# Fitting a nanobody to the helices of a hemerythrin-like protein

How can a nanobody grip a surface where oily and charged side chains lie side by side? The target, a hemerythrin-like metal-binding protein from Chlorobiales, presents helices on which leucine, tryptophan and tyrosine mingle with glutamate and arginine. A binder must cover the nonpolar groups without leaving buried charges unpartnered. All structures here are computed, so every effect on binding is a prediction, not a measurement.

Target sequence: MGFALTPWSSDFENGIIWQDLQHRELVQAVHKLYGAIASKQDDSVIQSIIEFLHDYTKNHFDMEERYMEETHYPELLSHVERHKEFIDMLENFEAERVQSKYMANLSLCYDLNEWTLKHIRTYDRQLAIFLQNERGLAF

Starting nanobody: QVQLQESGGGLVQAGGSLRLSCAASGSISGPNYMTWYRQAPGKQREWVATMFYGGFTEYASSVEGRFTLSRDNAKNTVYLQMNSLKPEDTAVYYCNLILGIREYWGQGTQVTVSS

Predicted structure:
């Protein structure tokens, strides 16, 4: 991978404090995974970051999906499919990383980062606007 | 229901150290974020440092290198170790917790740094 990961910036904030903090930490974790692979850290270190990503994304997606269900969010089904895409990417990465080439693993981390930032700016932004207008959620 | 209690404030000479504690009472599960803010008299409240759920930390540029966050998960407590204190660090320090969609604030602890 010849290019640096796109960094977090305030342009990715959607205006819901808990969501913005969770999105920031998700991006931090993907960058940490990339750095661990790039510096060839021990497998146990890389695996611990992957386990964090699994648990964290499950909690994050469950939280968003619960609010989508409770508010009858019109784009619920398509948003849930986007969440399944990330989980599939992470599971495939975990299943194949030990047997994959170094550069292939870096490329997959790049893809995780780009997917995450795009999802935050598009689907999660739409959800944030909806939640702010329809539920009046406090921030 | 969560309540936050700050402690560790006080009067200290410039160049000295203090350790602030923010203890959360009640049940905490899932992603949570503990943030220190401070407010000097006549000034707006300013962000100082944040402890992320996964253990990442971030600091305001005015305190980076001097202040360090640490966490004791068994006690639901975040610590702010403040070294090389300056008179401009004088403020009421507030602890903030984001837990799920809820936001909690402590009542604050006074830090006074004398010249």
């Amino acid at each position: 991978m010849g290019f640096a990961l796109t960094p977090w910036s305030s342009d990715f904030e959607n205006g819901i404090i808990w969501q913005d903090l969770q999105h920031r930490e998700l991006v931090q974790a993907v960058h940490k995974l990339y750095g661990a692979i790039a510096s060839k850290q021990d497998d146990s270190v890389i695996q611990s970051i992957i386990e964090f990503l699994h648990d964290y994304t499950k909690n994050h997606f469950d939280m968003e999906e619960r609010y989508m269900e409770e508010t009858h969010y019109p784009e619920l089904l398509s948003h849930v499919e986007r969440h399944k895409e990330f989980i599939d990417m992470l599971e495939n990465f975990e299943a194949e990383r030990v047997q994959s080439k170094y550069m292939a693993n870096l490329s997959l981390c790049y893809d995780l980062n780009e997917w995450t930032l795009k999802h935050i700016r598009t689907y999660d932004r739409q959800l944030a606007i909806f939640l702010q207008n329809e539920r009046g959620l406090a921030f | 229901q969560v309540q936050l209690q700050e402690s560790g404030g006080g009067l200290v000479q410039a160049g000295g150290s203090l350790r602030l504690s923010c203890a959360a009472s009640g049940s905490i599960s899932g992603p949570n974020y503990m943030t220190w803010y401070r407010q000097a008299p006549g000034k707006q409240r300013e962000w100082v440092a944040t402890m992320f759920y996964g253990g990442f930390t971030e600091y305001a540029s005015s305190v980076e290198g001097r202040f360090t966050l640490s966490r004791d998960n068994a006690k639901n407590t975040v610590y702010l170790q403040m070294n090389s204190l300056k008179p401009e660090d004088t403020a009421v320090y507030y602890c903030n917790l984001i837990l799920g969609i809820r936001e909690y604030w402590g009542q604050g602890t006074q830090v006074t740094v004398s010249s």

Numbering runs sequentially along each chain and follows no antibody scheme. Replacements are always in the binder, whose binding loops are CDR1, CDR2 and CDR3. Each trial modifies the template, the best design so far, and is compared with it.

## The CDR1 and CDR2 surface

Problem 1. What follows from Y33F in CDR1 together with G54T in CDR2?

Solution. The variant is expected to be a stronger binder. Binder Y33 rests on target L21 and Q22 and hydrogen-bonds to E25 and Y56. F33 gives up those bonds but lies against L21, Q22 and E25. T54 keeps the glycine's backbone bond to target E25, adds a side-chain bond, and touches both E25 and the target's F52. Nearby, binder F56 trades target E25, A29 and K32 for R24.

Threonine may take over the tyrosine's role as a partner for E25, though neither replacement is tested alone. Both enter the template.

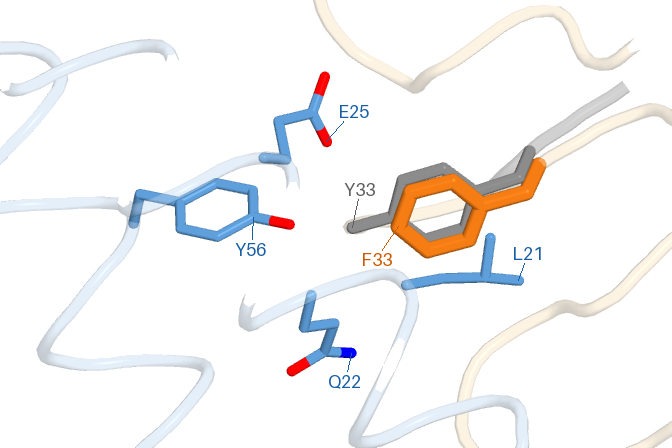
Y33F beside target L21, Q22, E25 and Y56, with the old side chain gray, the new one orange and target residues blue. Each close-up shows one of several predicted models, with close polar atoms joined by dashes; only those that persist from model to model count as bonds in the text.

Problem 2. How do the neighboring CDR2 replacements T54N and G55S fare?

Solution. A much weaker binder is expected, and the template stays. In the template, T54 bonds to target E25, which G55 only grazes. The variant cannot be placed reliably on the target. Asparagine may fit less well than branched threonine, or the loop may need glycine's flexibility at 55.

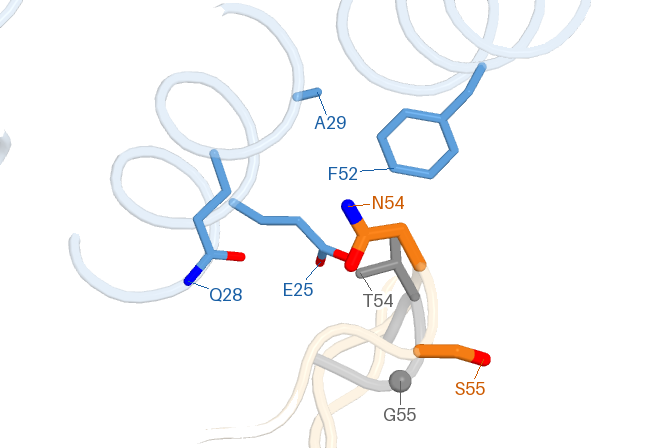
T54N and G55S with target E25, Q28, A29 and F52.

Problem 3. What happens with P31L in CDR1 and T50Y in CDR2?

Solution. This pair is expected to make a far weaker binder and is dropped. Binder P31 sits against target Y56 and N59, and T50 hardly reaches L21. The variant docks differently: L31 meets target R66, Y67 and E70, while Y50 touches and hydrogen-bonds to Y56. A large ring at 50 may not fit the original arrangement, although either replacement could contribute.

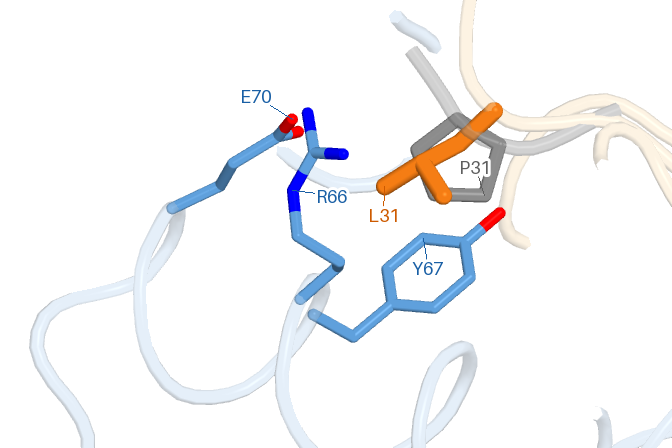
P31L, with the binders superimposed, near target R66, Y67 and E70.

## CDR3 and its neighboring loops

Problem 4. What is the effect of F52M in CDR2 combined with I101K in CDR3?

Solution. The result is expected to be a much weaker binder, so neither is kept. Binder F52 covers target L21, R24 and E25, and I101 leans on W18 and Y67. No dependable complex emerges for the variant. Exchanging a flat ring for a flexible chain could loosen one patch, and bringing a charge to aromatic rings could disturb the other.

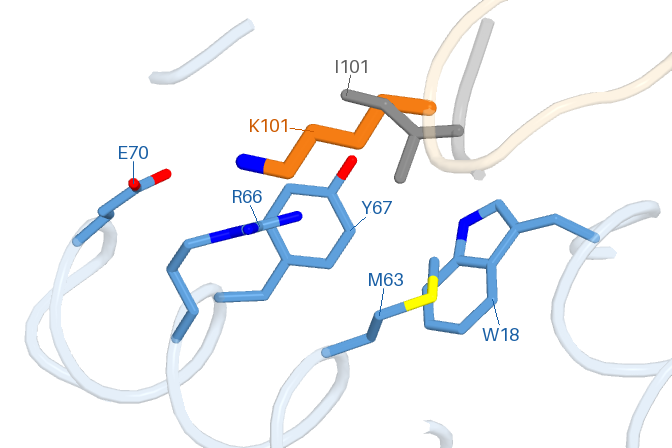
I101K, overlaid on the template's pose, near target W18, M63, R66, Y67 and E70.

Problem 5. What does I101G do on its own?

Solution. It is expected to produce a far weaker binder and is discarded. Glycine removes the side chain that meets target W18 and Y67, and the binder's position becomes uncertain. This single replacement suggests that 101 needs nonpolar bulk, though a floppier CDR3 may also be responsible.

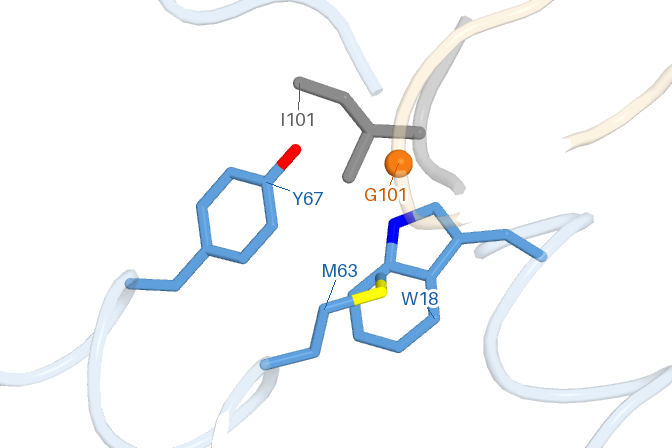
I101G with target W18, M63 and Y67.

Problem 6. How does the design respond to Y53R in CDR2?

Solution. We expect a much weaker binder and retain Y53. Its backbone bonds to target E25 while its ring rests against target Y56. Arginine could in principle keep the backbone bond and attract nearby acidic groups, yet the model finds no convincing pose. The ring contact probably matters more than a positive charge here.

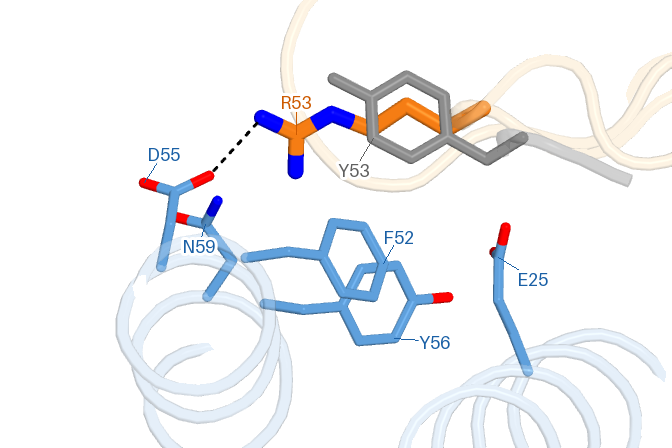
Y53R among target E25, F52, D55, Y56 and N59.

Problem 7. What comes of F33M in CDR1 with T54Y in CDR2?

Solution. The variant is expected to be a far weaker binder and is set aside. Both template residues touch target E25, with F33 also covering L21 and Q22. The new complex is too uncertain to read. Methionine lacks the ring's flat face, and tyrosine would hold its hydroxyl much farther out than threonine does, so either could spoil the fit.

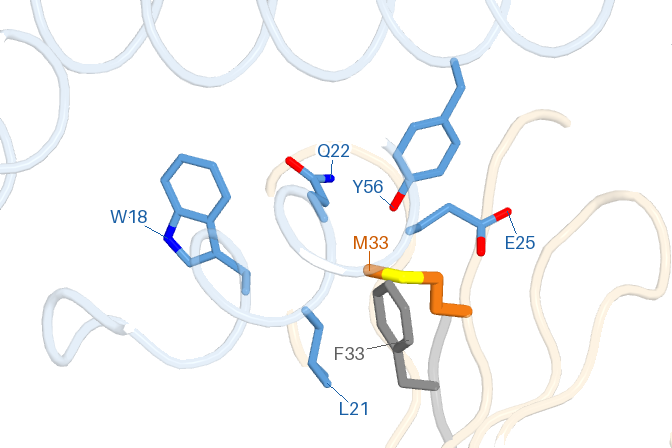
F33M beside target W18, L21, Q22, E25 and Y56.

Problem 8. What do I98F and G100L do to CDR3?

Solution. Together they are expected to give a much weaker binder, and the template stands. Binder I98 nestles against target I17, W18 and L21, while G100 brushes W18 and M63. The variant has no trustworthy placement. Both new side chains are larger, so crowding around W18 is plausible despite their suitably oily character.

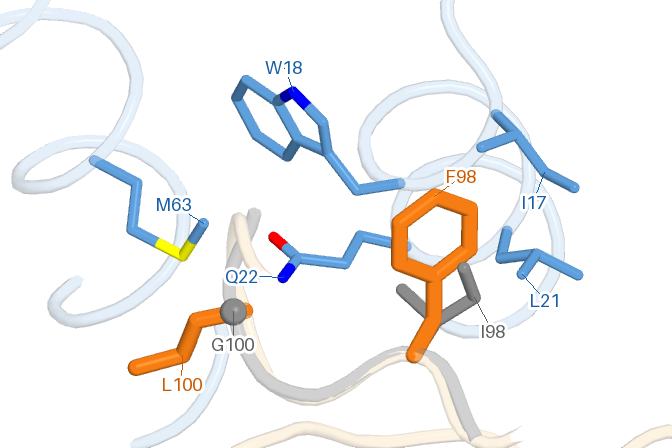
I98F and G100L, overlaid on the template's pose, with target I17, W18, L21, Q22 and M63.

## The aromatic residues of CDR2

Problem 9. How does F52Y fare alongside F56S?

Solution. A far weaker binder is the expectation, and both are rejected. Binder F52 lies over target L21, R24 and E25, with F56 against R24 and Q28. The variant's docking is unresolved. An added hydroxyl may be hard to accommodate at 52, while serine removes most of the contact surface at 56.

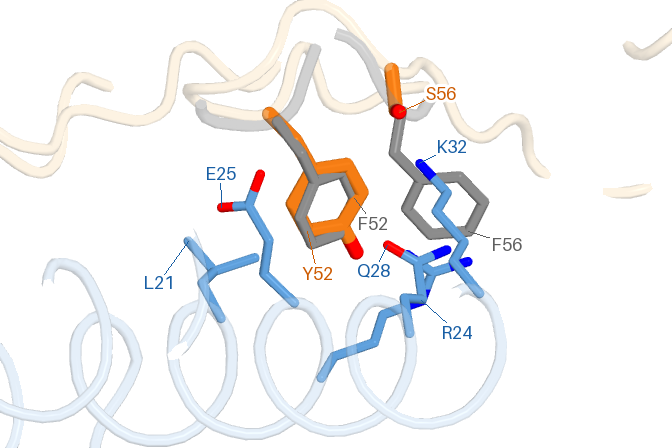
F52Y and F56S near target L21, R24, E25, Q28 and K32.

Problem 10. What about F52W paired with Y53E?

Solution. This design is expected to be a much weaker binder and is not adopted. Its CDR2 leaves the patch formed by target L21, R24, E25 and Y56. W52 instead touches target Y73, E75 and F130, hydrogen-bonding to Y73. E53 bonds to target S78 and, through its backbone, to E75, which puts like charges close together. Extra bulk, or a new acid near E25, may disfavor the original site.

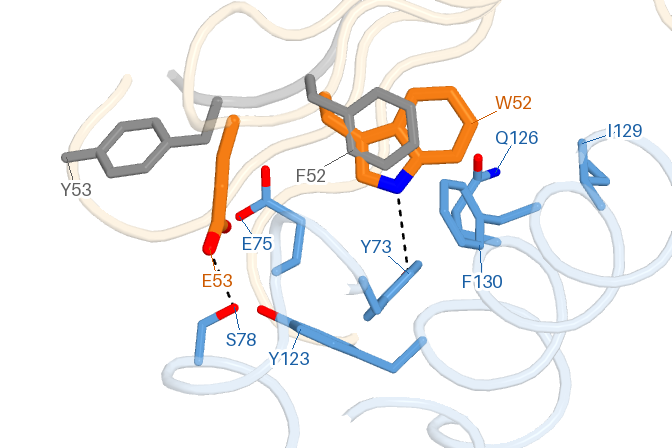
F52W and Y53E, with the binders superimposed, near target Y73, E75, S78 and F130.

## Loop glycines and the positions around them

Problem 11. What results from G55E in CDR2 and G100S in CDR3?

Solution. The pair is expected to yield a weaker binder, so both glycines stay. G55 skims target E25, but E55 makes no lasting contact. S100 remains in light touch with target W18 and M63 and now brushes R66. The contacts explain little, and the cost may lie in loop shape.

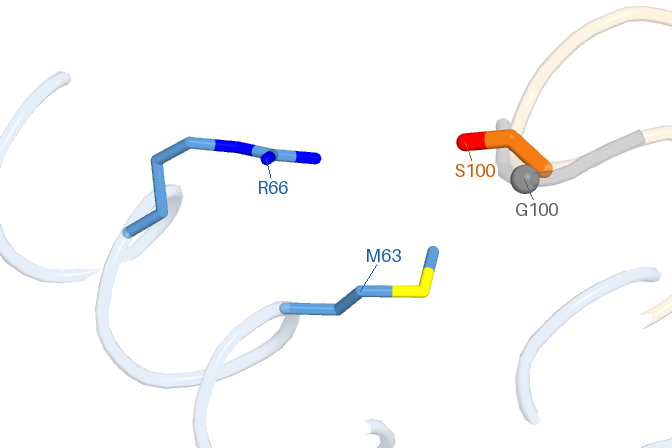
G100S beside target M63 and R66.

Problem 12. What is the consequence of F33W in CDR1?

Solution. With tryptophan, the design is expected to be a far weaker binder, and F33 is retained. Phenylalanine fits against target L21, Q22 and E25, whereas the variant finds no secure orientation. The space probably admits a single ring more readily than a fused pair.

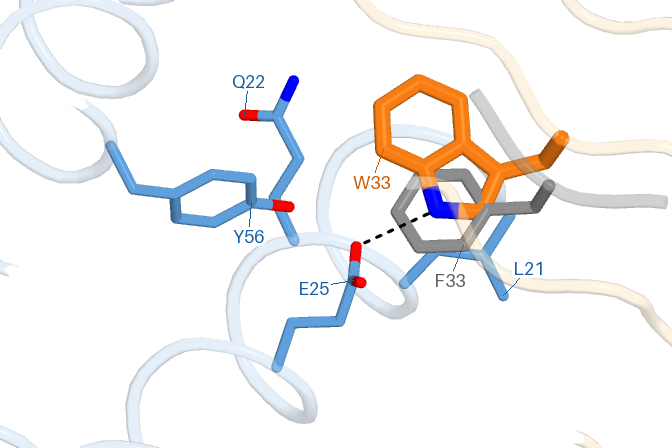
F33W with target L21, Q22, E25 and Y56.

Problem 13. How does G55L fare alone?

Solution. It is expected to make a weaker binder and is left out. The faint contact with target E25 disappears, and leucine finds no steady partner. Serine, glutamate and leucine at 55 all appear in less favored variants, which suggests that the loop prefers a backbone shape most accessible to glycine.

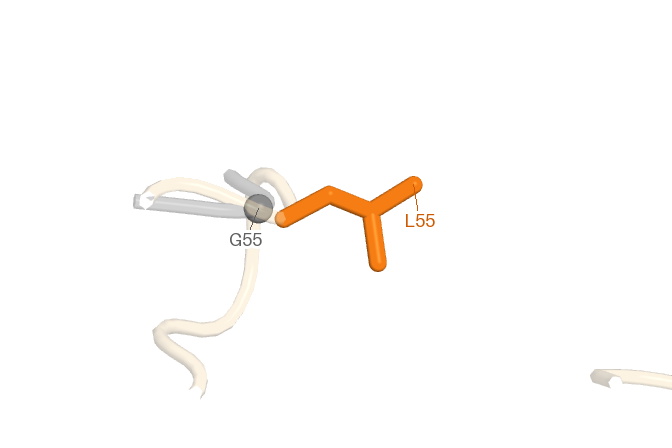
G55L, with no target residue close enough to be drawn.

## Around target Y56, Q28 and W18

Problem 14. What happens when Y53E in CDR2 accompanies I101V in CDR3?

Solution. We expect a much weaker binder and keep the template. The replacements remove the ring resting on target Y56 and shorten the side chain reaching W18 and Y67. No reliable pose remains. Glutamate may also repel target E25, but its effect cannot be separated from valine's.

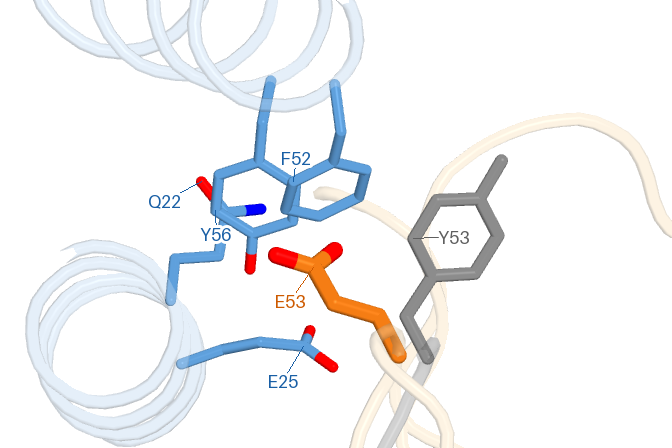
Y53E, overlaid on the template's pose, near target Q22, E25, F52 and Y56.

Problem 15. What follows from F33Y in CDR1 with I101L in CDR3?

Solution. The outcome is expected to be a far weaker binder, and neither carries forward. The model cannot settle the variant's position, leaving the contacts of 33 with target L21, Q22 and E25, and of 101 with W18 and Y67, in doubt. Tyrosine is accommodated in the starting design, so it may compete with T54 for E25, or leucine's different branching may fit poorly.

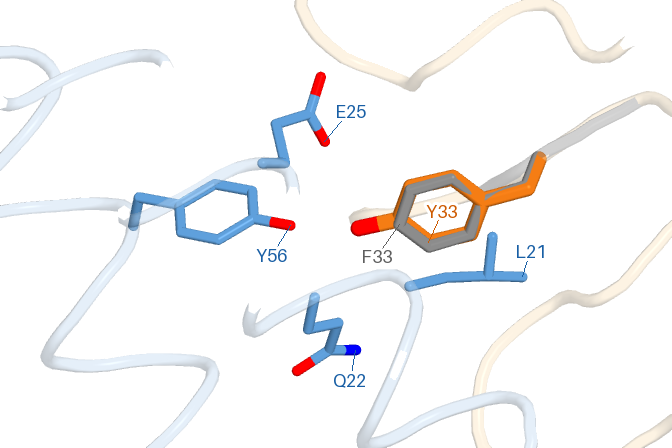
F33Y, overlaid on the template's pose, beside target L21, Q22, E25 and Y56.

Problem 16. What does F56N do in CDR2?

Solution. Asparagine is expected to leave a much weaker binder, so F56 remains. The ring lies along target R24 and Q28, and without it the complex is poorly defined. These polar residues have hydrocarbon stems, which a broad ring probably covers better than a small polar group, consistent with the serine in trial 9.

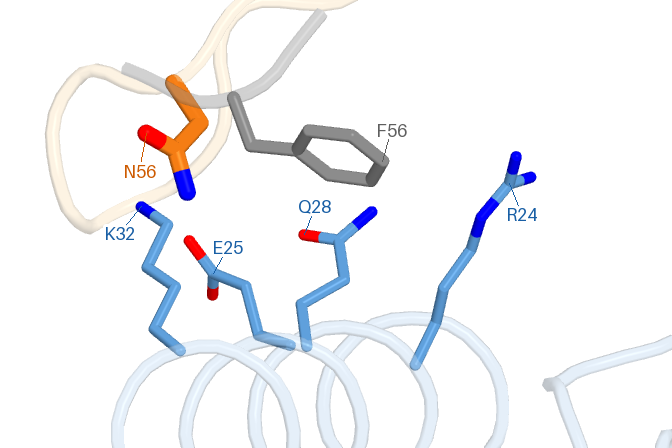
F56N near target R24, E25, Q28 and K32.

Problem 17. How does I101Y in CDR3 fare?

Solution. A stronger binder is expected, and Y101 joins the template. Isoleucine touches target W18 and Y67. Tyrosine keeps W18, exchanges Y67 for M63 and hydrogen-bonds to the M63 backbone. It seems to combine a broad nonpolar face with enough reach to anchor a polar tip, a combination that glycine, valine, leucine and lysine lack.

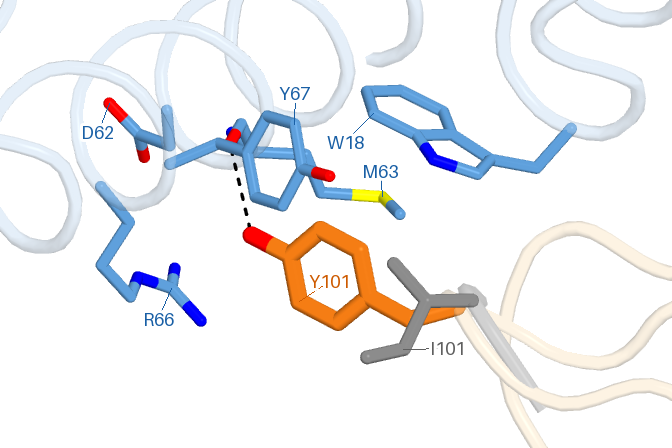
I101Y among target W18, D62, M63, R66 and Y67.

Problem 18. What does P31L in CDR1 do by itself?

Solution. The variant is expected to be a weaker binder, and proline stays. Leucine keeps the contacts with target Y56 and N59 and adds Q22, H60 and M63. However, binder Y101 loses both its contact with M63 and its backbone bond, bonding to target E70 instead. Leucine may displace tyrosine from a better position, or CDR1 may miss proline's rigidity.

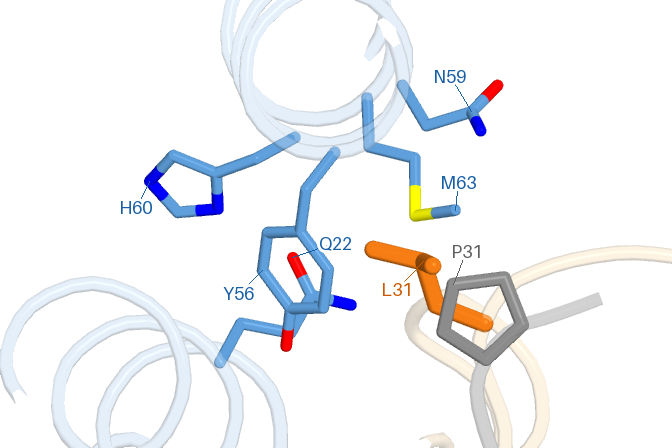
P31L with target Q22, Y56, N59, H60 and M63.

## What this target wants from a binder

The best design comes from trial 17 and carries Y33F, G54T and I101Y. It has a confidently modelled interface and is expected to be a much stronger binder than the starting nanobody.

Final sequence: QVQLQESGGGLVQAGGSLRLSCAASGSISGPNFMTWYRQAPGKQREWVATMFYTGFTEYASSVEGRFTLSRDNAKNTVYLQMNSLKPEDTAVYYCNLILGYREYWGQGTQVTVSS

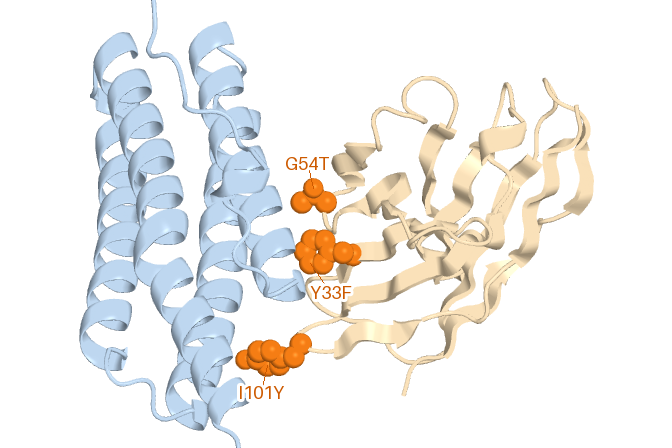
The final complex, with the target pale blue, the binder pale orange and side chains that differ from the start as orange spheres.

Around target L21 and E25, the predictions favor phenylalanines at binder positions 33 and 52, with a small hydroxyl-bearing threonine at 54. The backbones of 53 and 54 also bond to E25. Aromatic rings are preferred at 53, against target Y56, and at 56, against Q28. Binder E58 forms a salt bridge with target R24, although no trial tests its importance.

Around target W18, the favored arrangement is an aliphatic isoleucine at binder 98 and a tyrosine at 101 that reaches the M63 backbone. Proline suits 31, beside target Y56 and N59, and glycine suits 55.

The predictions argue against tryptophan at 33, charge at 53, small polar residues at 56 and removal of the side chain at 101. They also caution, from paired replacements only, against changing 52 or enlarging 50, 54, 98 and 100.